# Designing a nanobody against YfnB

The target is the putative HAD-hydrolase YfnB from Bacilli.

Target sequence: MKRYRTLLFDVDDTILDFQAAEALALRLLFEDQNIPLTNDMKAQYKTINQGLWRAFEEGKMTRDEVVNTRFSALLKEYGYEADGALLEQKYRRFLEEGHQLIDGAFDLISNLQQQFDLYIVTNGVSHTQYKRLRDSGLFPFFKDIFVSEDTGFQKPMKEYFNYVFERIPQFSAEHTLIIGDSLTADIKGGQLAGLDTCWMNPDMKPNVPEIIPTYEIRKLEELYHILNIENTVSC

Starting nanobody, numbered sequentially along its chain: QLQLVESGGGLVQAGGSMRLSCAASGSIFRRMMGWHRQAPGKQRELVAAIIYDFPFYDDSVKGRFTISRDNTKNTVYLQMNSLKVEDTAVYYCARQFGLRTDADYWGQGTQVTVSS

Backbone model:
Amino acid sequence: MKRYRTLLFDVDDTILDFQAAEALALRLLFEDQNIPLTNDMKAQYKTINQGLWRAFEEGKMTRDEVVNTRFSALLKEYGYEADGALLEQKYRRFLEEGHQLIDGAFDLISNLQQQFDLYIVTNGVSHTQYKRLRDSGLFPFFKDIFVSEDTGFQKPMKEYFNYVFERIPQFSAEHTLIIGDSLTADIKGGQLAGLDTCWMNPDMKPNVPEIIPTYEIRKLEELYHILNIENTVSC
Amino acid sequence: QLQLVESGGGLVQAGGSMRLSCAASGSIFRRMMGWHRQAPGKQRELVAAIIYDFPFYDDSVKGRFTISRDNTKNTVYLQMNSLKVEDTAVYYCARQFGLRTDADYWGQGTQVTVSS
Repeated sequence: MKRYRTLLFDVDDTILDFQAAEALALRLLFEDQNIPLTNDMKAQYKTINQGLWRAFEEGKMTRDEVVNTRFSALLKEYGYEADGALLEQKYRRFLEEGHQLIDGAFDLISNLQQQFDLYIVTNGVSHTQYKRLRDSGLFPFFKDIFVSEDTGFQKPMKEYFNYVFERIPQFSAEHTLIIGDSLTADIKGGQLAGLDTCWMNPDMKPNVPEIIPTYEIRKLEELYHILNIENTVSC
Repeated sequence: QLQLVESGGGLVQAGGSMRLSCAASGSIFRRMMGWHRQAPGKQRELVAAIIYDFPFYDDSVKGRFTISRDNTKNTVYLQMNSLKVEDTAVYYCARQFGLRTDADYWGQGTQVTVSS
């Protein structure tokens, strides 16, 4: 009997390259607004955006508050008055076109779906995640897609994982592995939900004492060793 | 609690067209909706599915069938063109979790008969 039967995959910076999609969408948004996008603005956007999404994870902000506030907050610091909701609408359209895969993701997922039940667990905007998964070609390999917007909860909340577990047939926590890049969302959330955890950490970020993953990988292909299967060529 | 009601089925000549409708008693927003069919003596099979405006089709119907939805009417459609005798089946509307996950709600079905 295999150790795991069910694999929960995060999307952004685990199987889809969110950093590439974000960088392009920001550039296109600022070009559309005729505002020069400086390196200082890119850095400040990252700080603002990460802070707002962290508040969302902690239940202190709604998703709508995060996405409709971040651009107006950024641009105000640089002397621009802007409609944050309008900018988000435009940014969202650009972001949704970004579907570049993390290296090795397609081959890995297509092989794994033959032996494992695959599910997506992701924080974010439902329409965006569905479109990016479809355009990347990964969508058909997953049995279901659990986007925080659709559940009313988010990672790392216990309620989010309860929502997910109730919708997986014959769910067994001891035979389930969560794979993601976020210590605070994926690894902490998985541990609190009673799952083994695999931290995707290509940049070799230091872990923290309170959040110890079961496994740590730098490249997706390392999952073959963890799952005790062979890397097969397509049949 | 969700009710799905199919309509639009009937008898059609091979090569003809037919449009099926599935009216939902509640919101189908953000839900994957599918059309399945069961021919006599065969297992029920997925024909087409849609989430938001992203359709998926079984290979046997690609290019001939089009699935669509109108969220303001909570209705899903299946436009069937270039019908073949092999398309004869009872067609069911379903709400489902994903392409390969079982449906949680089914309609009663509507018969489509394609005559030669």

All structures and binding outcomes here are computed predictions, not laboratory measurements.

## Mutant 1

Does aspartate in place of the binder's Gly98 hurt predicted binding? Yes, severely. In the starting design, this CDR3 glycine just grazes the target's Lys143 and Asp144, and the mutant has no reliable pose. An added side chain may crowd the site or repel Asp144. The starting design remains the template, the best design so far on which each mutant is built.

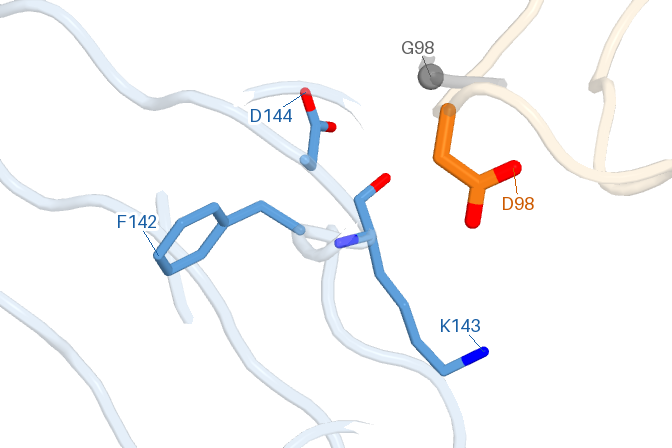
Aspartate in place of Gly98 near target Phe142, Lys143 and Asp144, with the old residue gray, the new orange and the target's blue. In every panel, a dashed line is a polar contact in that particular model; the text follows the consensus of the predictions, so the two can differ.

## Mutant 2

Would glutamine in place of Phe54, with glutamate in place of Pro55, bind better or worse than the template? Far worse, by prediction. In the template's CDR2, Phe54 rests against target His127, Tyr130, Lys131 and Arg134, while Pro55's backbone hydrogen-bonds to Arg134. The mutant cannot be placed with confidence and is dropped. Polar side chains may suit this helical face poorly, but neither substitution can be blamed alone.

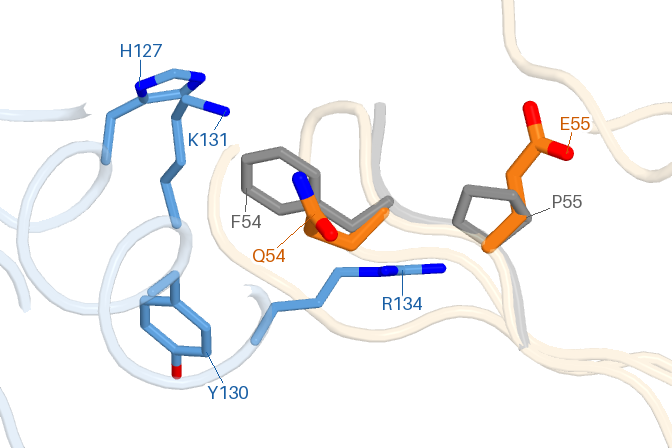
Glutamine and glutamate in place of Phe54 and Pro55, overlaid on the template's pose beside target His127, Tyr130, Lys131 and Arg134.

## Mutant 3

Does leucine in place of Met32, with lysine in place of Phe97, improve predicted binding? Yes, and this mutant becomes the template. Leucine keeps methionine's CDR1 contact with target Phe139. In CDR3, position 97 trades target Arg167 for Asp144, while binder Arg100 loses its hydrogen bond to target Gln113. A positive lysine plausibly suits the negative aspartate, though either substitution could account for the gain.

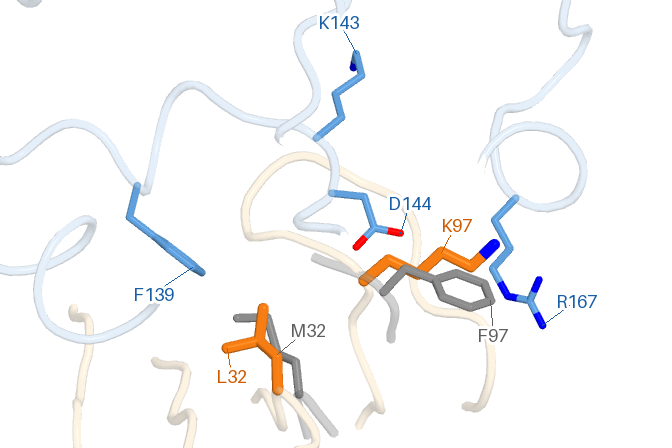
Leucine and lysine in place of Met32 and Phe97, with target Phe139, Lys143, Asp144 and Arg167.

## Mutant 4

Does tyrosine in place of Phe54 give the target a stronger partner? No, a much weaker one is predicted, so phenylalanine stays. Only a hydroxyl is added to the ring lying against target His127, Tyr130, Lys131 and Arg134, yet no dependable pose emerges. The site may lack room for that group, or a hydrogen-bonding partner for it.

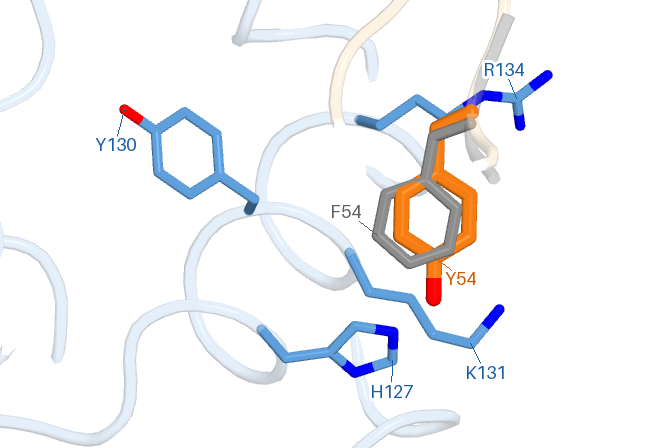
Tyrosine in place of Phe54, with target His127, Tyr130, Lys131 and Arg134.

## Mutant 5

If we put valine in place of Ile51 and glutamate in place of Phe54, does the binder hold on any differently? Yes, its predicted hold is far weaker, and the template stands. Both original CDR2 residues touch target Tyr130, whereas the mutant finds no convincing position. Shortening one side chain and charging the other may spoil nonpolar packing, despite the target's nearby positive Lys131 and Arg134. Their separate effects are unknown.

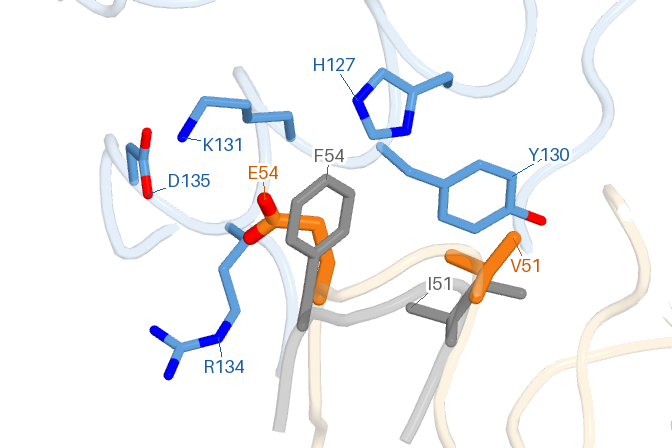
Valine and glutamate in place of Ile51 and Phe54, with target His127, Tyr130, Lys131 and Arg134.

## Mutant 6

Would leucine in place of Phe54 be a gain or a loss for binding? A large predicted gain, making this the new template. Leucine keeps the contacts with target Tyr130, Lys131 and Arg134 but leaves His127, which now hydrogen-bonds to binder Asp53. Together with the earlier substitutions here, this suggests that a compact, nonpolar side chain fits best.

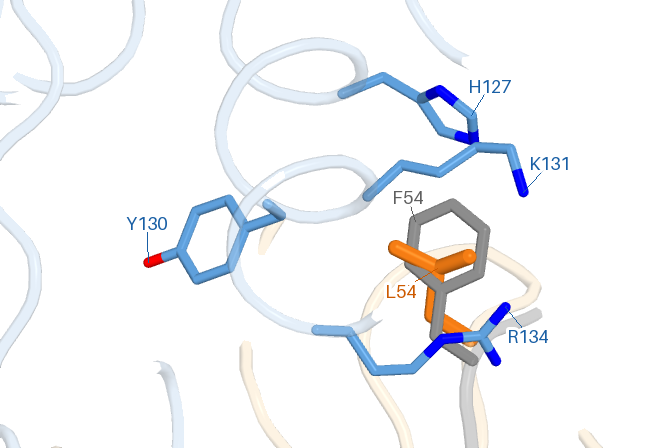
Leucine in place of Phe54, with target His127, Tyr130, Lys131 and Arg134.

## Mutant 7

Does leucine in place of Phe56 hurt predicted binding? Yes, so this CDR2 phenylalanine is kept. Leucine still reaches target Arg134 and Phe139, but binder Arg30 loses a hydrogen bond to the backbone of target Glu149. A broad aromatic ring probably covers the flat groups of arginine and phenylalanine better.

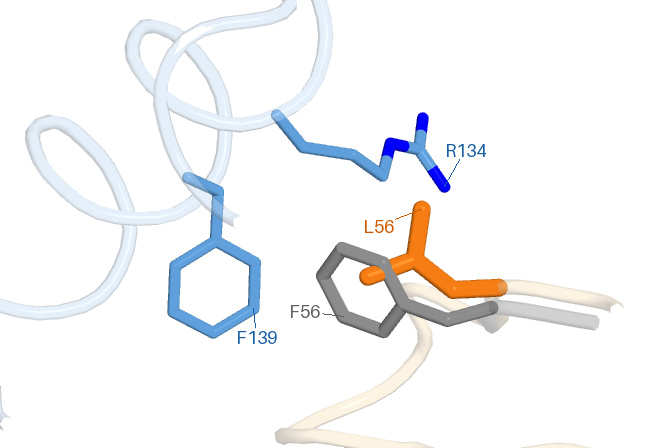
Leucine in place of Phe56, with target Arg134 and Phe139.

## Mutant 8

Would a mutant with asparagine in place of Tyr52 bind better or worse? Far worse in the prediction, and it is set aside. This CDR2 tyrosine hydrogen-bonds to target Ser126 and nestles against Ser126, His127 and Tyr130. Asparagine, which yields no trustworthy pose, can also form hydrogen bonds but presumably lacks the ring's reach and surface.

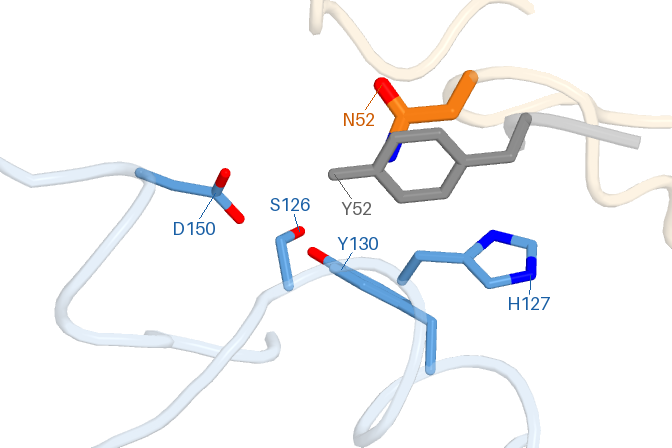
Asparagine in place of Tyr52, with target Ser126, His127, Tyr130 and Asp150.

## Mutant 9

Does valine in place of Leu99 improve binding? No, it is predicted to be roughly neutral, and the template is unchanged. Either CDR3 side chain touches target Phe139 and Pro140, so leucine's extra carbon seems dispensable. Contacts gained from binder Lys97 to target Asp144 and from binder Thr101 to target Lys143 bring no evident net benefit.

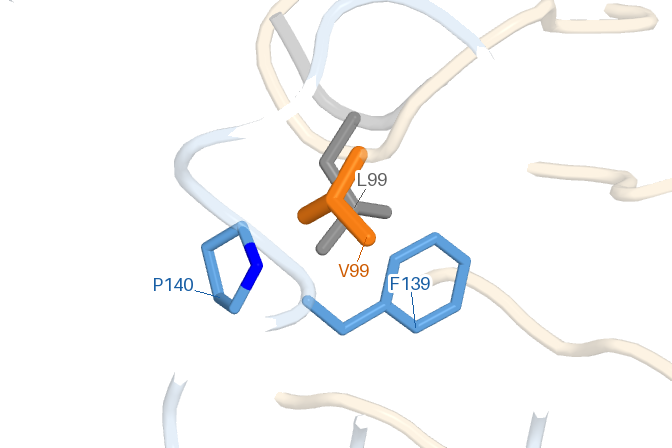
Valine in place of Leu99, with target Phe139 and Pro140.

## Mutant 10

Does tryptophan in place of Pro55, with aspartate in place of Arg100, make a stronger partner? No, a far weaker one is expected, and neither is kept. In the template, Pro55 only brushes target Arg134, and Arg100 leans on target Pro140. The mutant's placement is uncertain. Added bulk, lost proline rigidity or reversed charge could each be responsible.

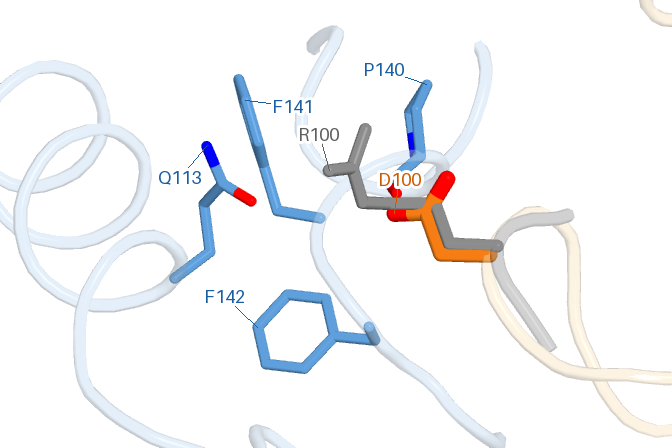
Aspartate in place of Arg100, overlaid on the template's pose beside target Gln113, Pro140, Phe141 and Phe142.

## Mutant 11

With glutamine in place of Leu32, does the binder grip any differently? Yes, it loses much of its predicted hold, so leucine stays. Glutamine scarcely reaches target Phe139, which leucine sits against. Binder Phe56 also shifts from target Arg134 and Phe139 to Pro140, while binder Thr101 picks up target Lys143. A nonpolar residue at 32 apparently supports the neighboring packing too.

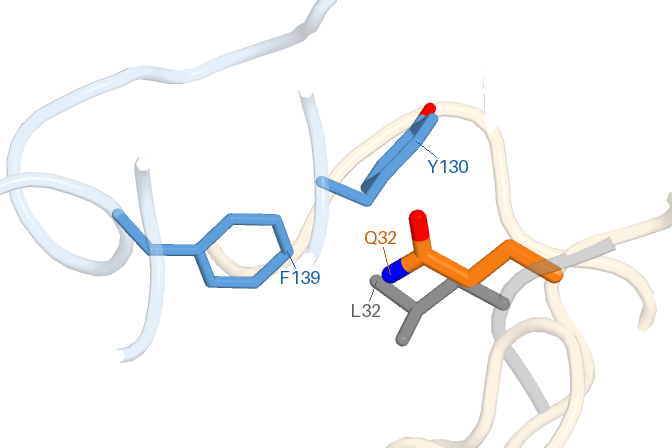
Glutamine in place of Leu32, with target Tyr130 and Phe139.

## Mutant 12

Would glycine in place of Tyr52, with tyrosine in place of Asp53, be a gain or a loss? A large loss in predicted binding, so both are discarded. They remove the residues that hydrogen-bond to target Ser126 and His127, and no credible pose remains. A ring one position along does not appear to compensate, although the two effects cannot be separated.

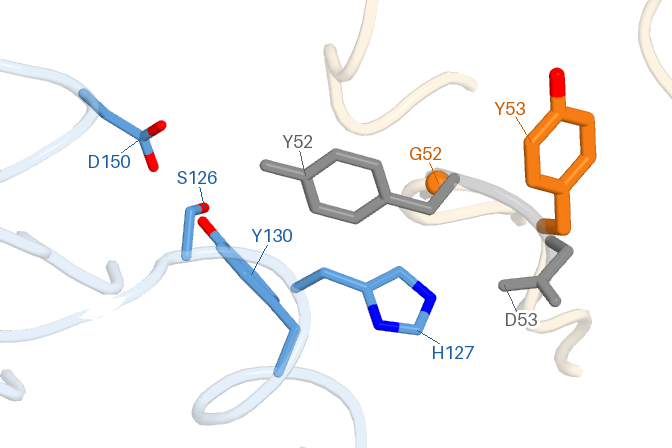
Glycine and tyrosine in place of Tyr52 and Asp53, overlaid on the template's pose beside target Ser126, His127, Tyr130 and Asp150.

## Mutant 13

Does glutamine in place of Tyr52 hurt predicted binding? Yes, badly, and tyrosine stays. Glutamine is longer than asparagine but likewise gives no settled pose. The contacts with target Ser126, His127 and Tyr130 seem to need more than a polar tip.

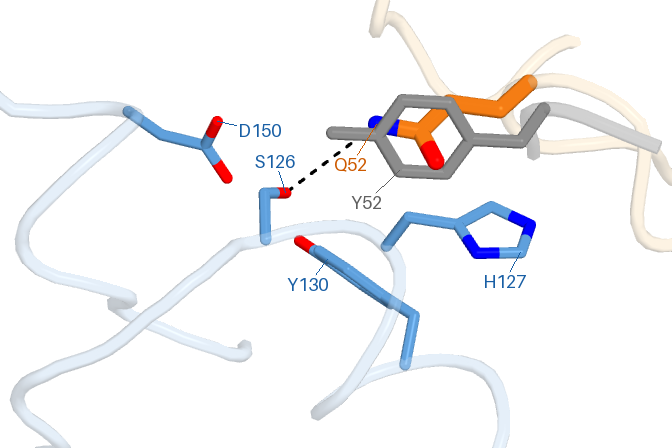
Glutamine in place of Tyr52, with target Ser126, His127, Tyr130 and Asp150.

## Mutant 14

Would a mutant with glutamine in place of Thr101 bind the target better or worse than the template? Neither: the prediction is about the same, and the template stands. This CDR3 position exchanges a hydrogen bond to the backbone of target Lys143 for packing against that residue, suggesting that the bond is not essential.

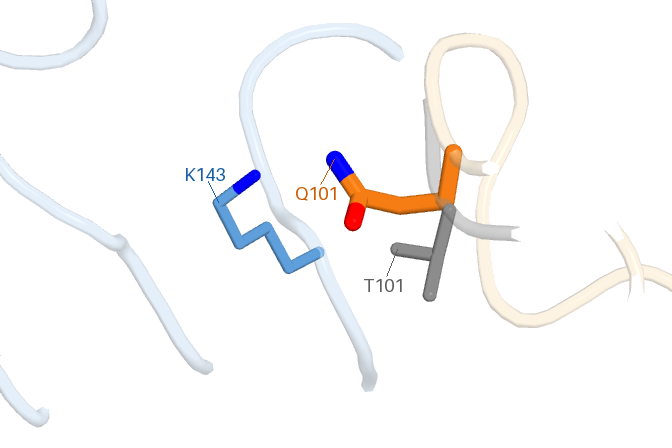
Glutamine in place of Thr101, with target Lys143.

## Mutant 15

Does glycine in place of Leu99 improve predicted binding? Yes, greatly, and it joins the template. Packing against target Phe139 and Pro140 gives way to a backbone-to-backbone hydrogen bond with target Phe142. Glycine's flexibility may let CDR3 lie along the target's main chain as leucine and valine cannot.

Elsewhere, binder Lys97 gains contact with target Asp144 and a hydrogen bond to the backbone of target Arg167. Binder Leu54 trades target Arg134 for His127, and binder Arg30 loses its packing on target Glu149 and its hydrogen bond to that residue's backbone.

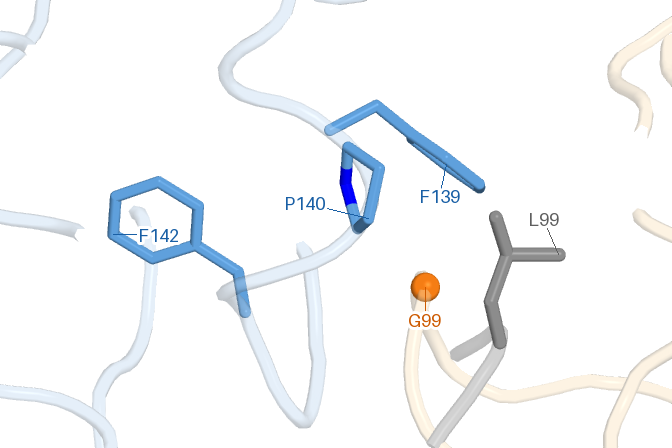
Glycine in place of Leu99, with target Phe139, Pro140 and Phe142.

## Mutant 16

Does methionine in place of Arg30 give the target a stronger partner? No, a far weaker one by prediction, so arginine stays. This CDR1 arginine forms a salt bridge with target Glu149, whereas uncharged methionine makes no lasting contact. Binder Arg100 gains target Pro140, but binder Lys97 lets go of target Asp144 and Arg167, and binder Gly98 loses its backbone bond to target Lys143. The salt bridge may therefore help position CDR3 as well.

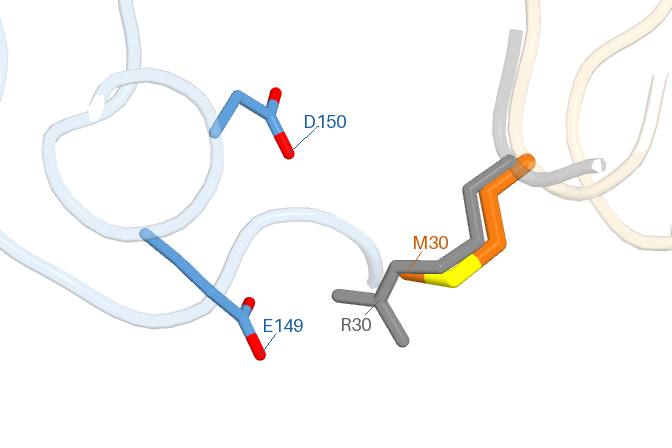
Methionine in place of Arg30, with target Glu149 and Asp150.

## What YfnB wants from a binder

The best design, mutant 15, is predicted to bind far better than the start and has a confidently modelled interface. It carries leucine in place of both Met32 and Phe54, lysine in place of Phe97 and glycine in place of Leu99.

Final sequence: QLQLVESGGGLVQAGGSMRLSCAASGSIFRRLMGWHRQAPGKQRELVAAIIYDLPFYDDSVKGRFTISRDNTKNTVYLQMNSLKVEDTAVYYCARQKGGRTDADYWGQGTQVTVSS

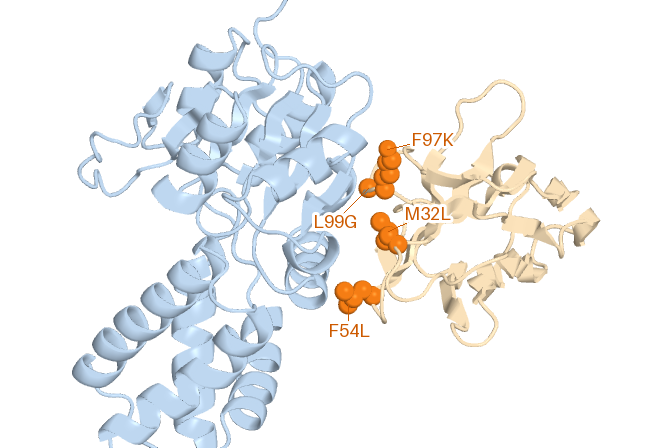
The final complex, with the target pale blue, the binder pale orange and the substituted side chains as orange spheres.

Against the target's helical face from Ser126 to Arg134, the predictions favor a CDR2 with aromatic Tyr52 and Phe56 and a compact, nonpolar Leu54. Alongside them, binder Ile51 touches target Tyr130, and binder Asp53 hydrogen-bonds to target His127. In CDR1, they favor positive Arg30 facing target Glu149 and nonpolar Leu32 against target Phe139.

In CDR3, they favor glycines at 98 and 99, whose backbones pair with target Lys143 and Phe142. Binder Lys97 meets target Asp144, binder Arg100 hydrogen-bonds to target Gln113 and Phe142, and binder Asp102 forms a salt bridge with target Lys143, though none of these three is tested alone. Position 101 accepts threonine or glutamine.

The predictions argue against giving the binder an amide side chain at 32 or 52, polar groups at 54, leucine at 56 or aspartate at 98, and against removing its charge at 30.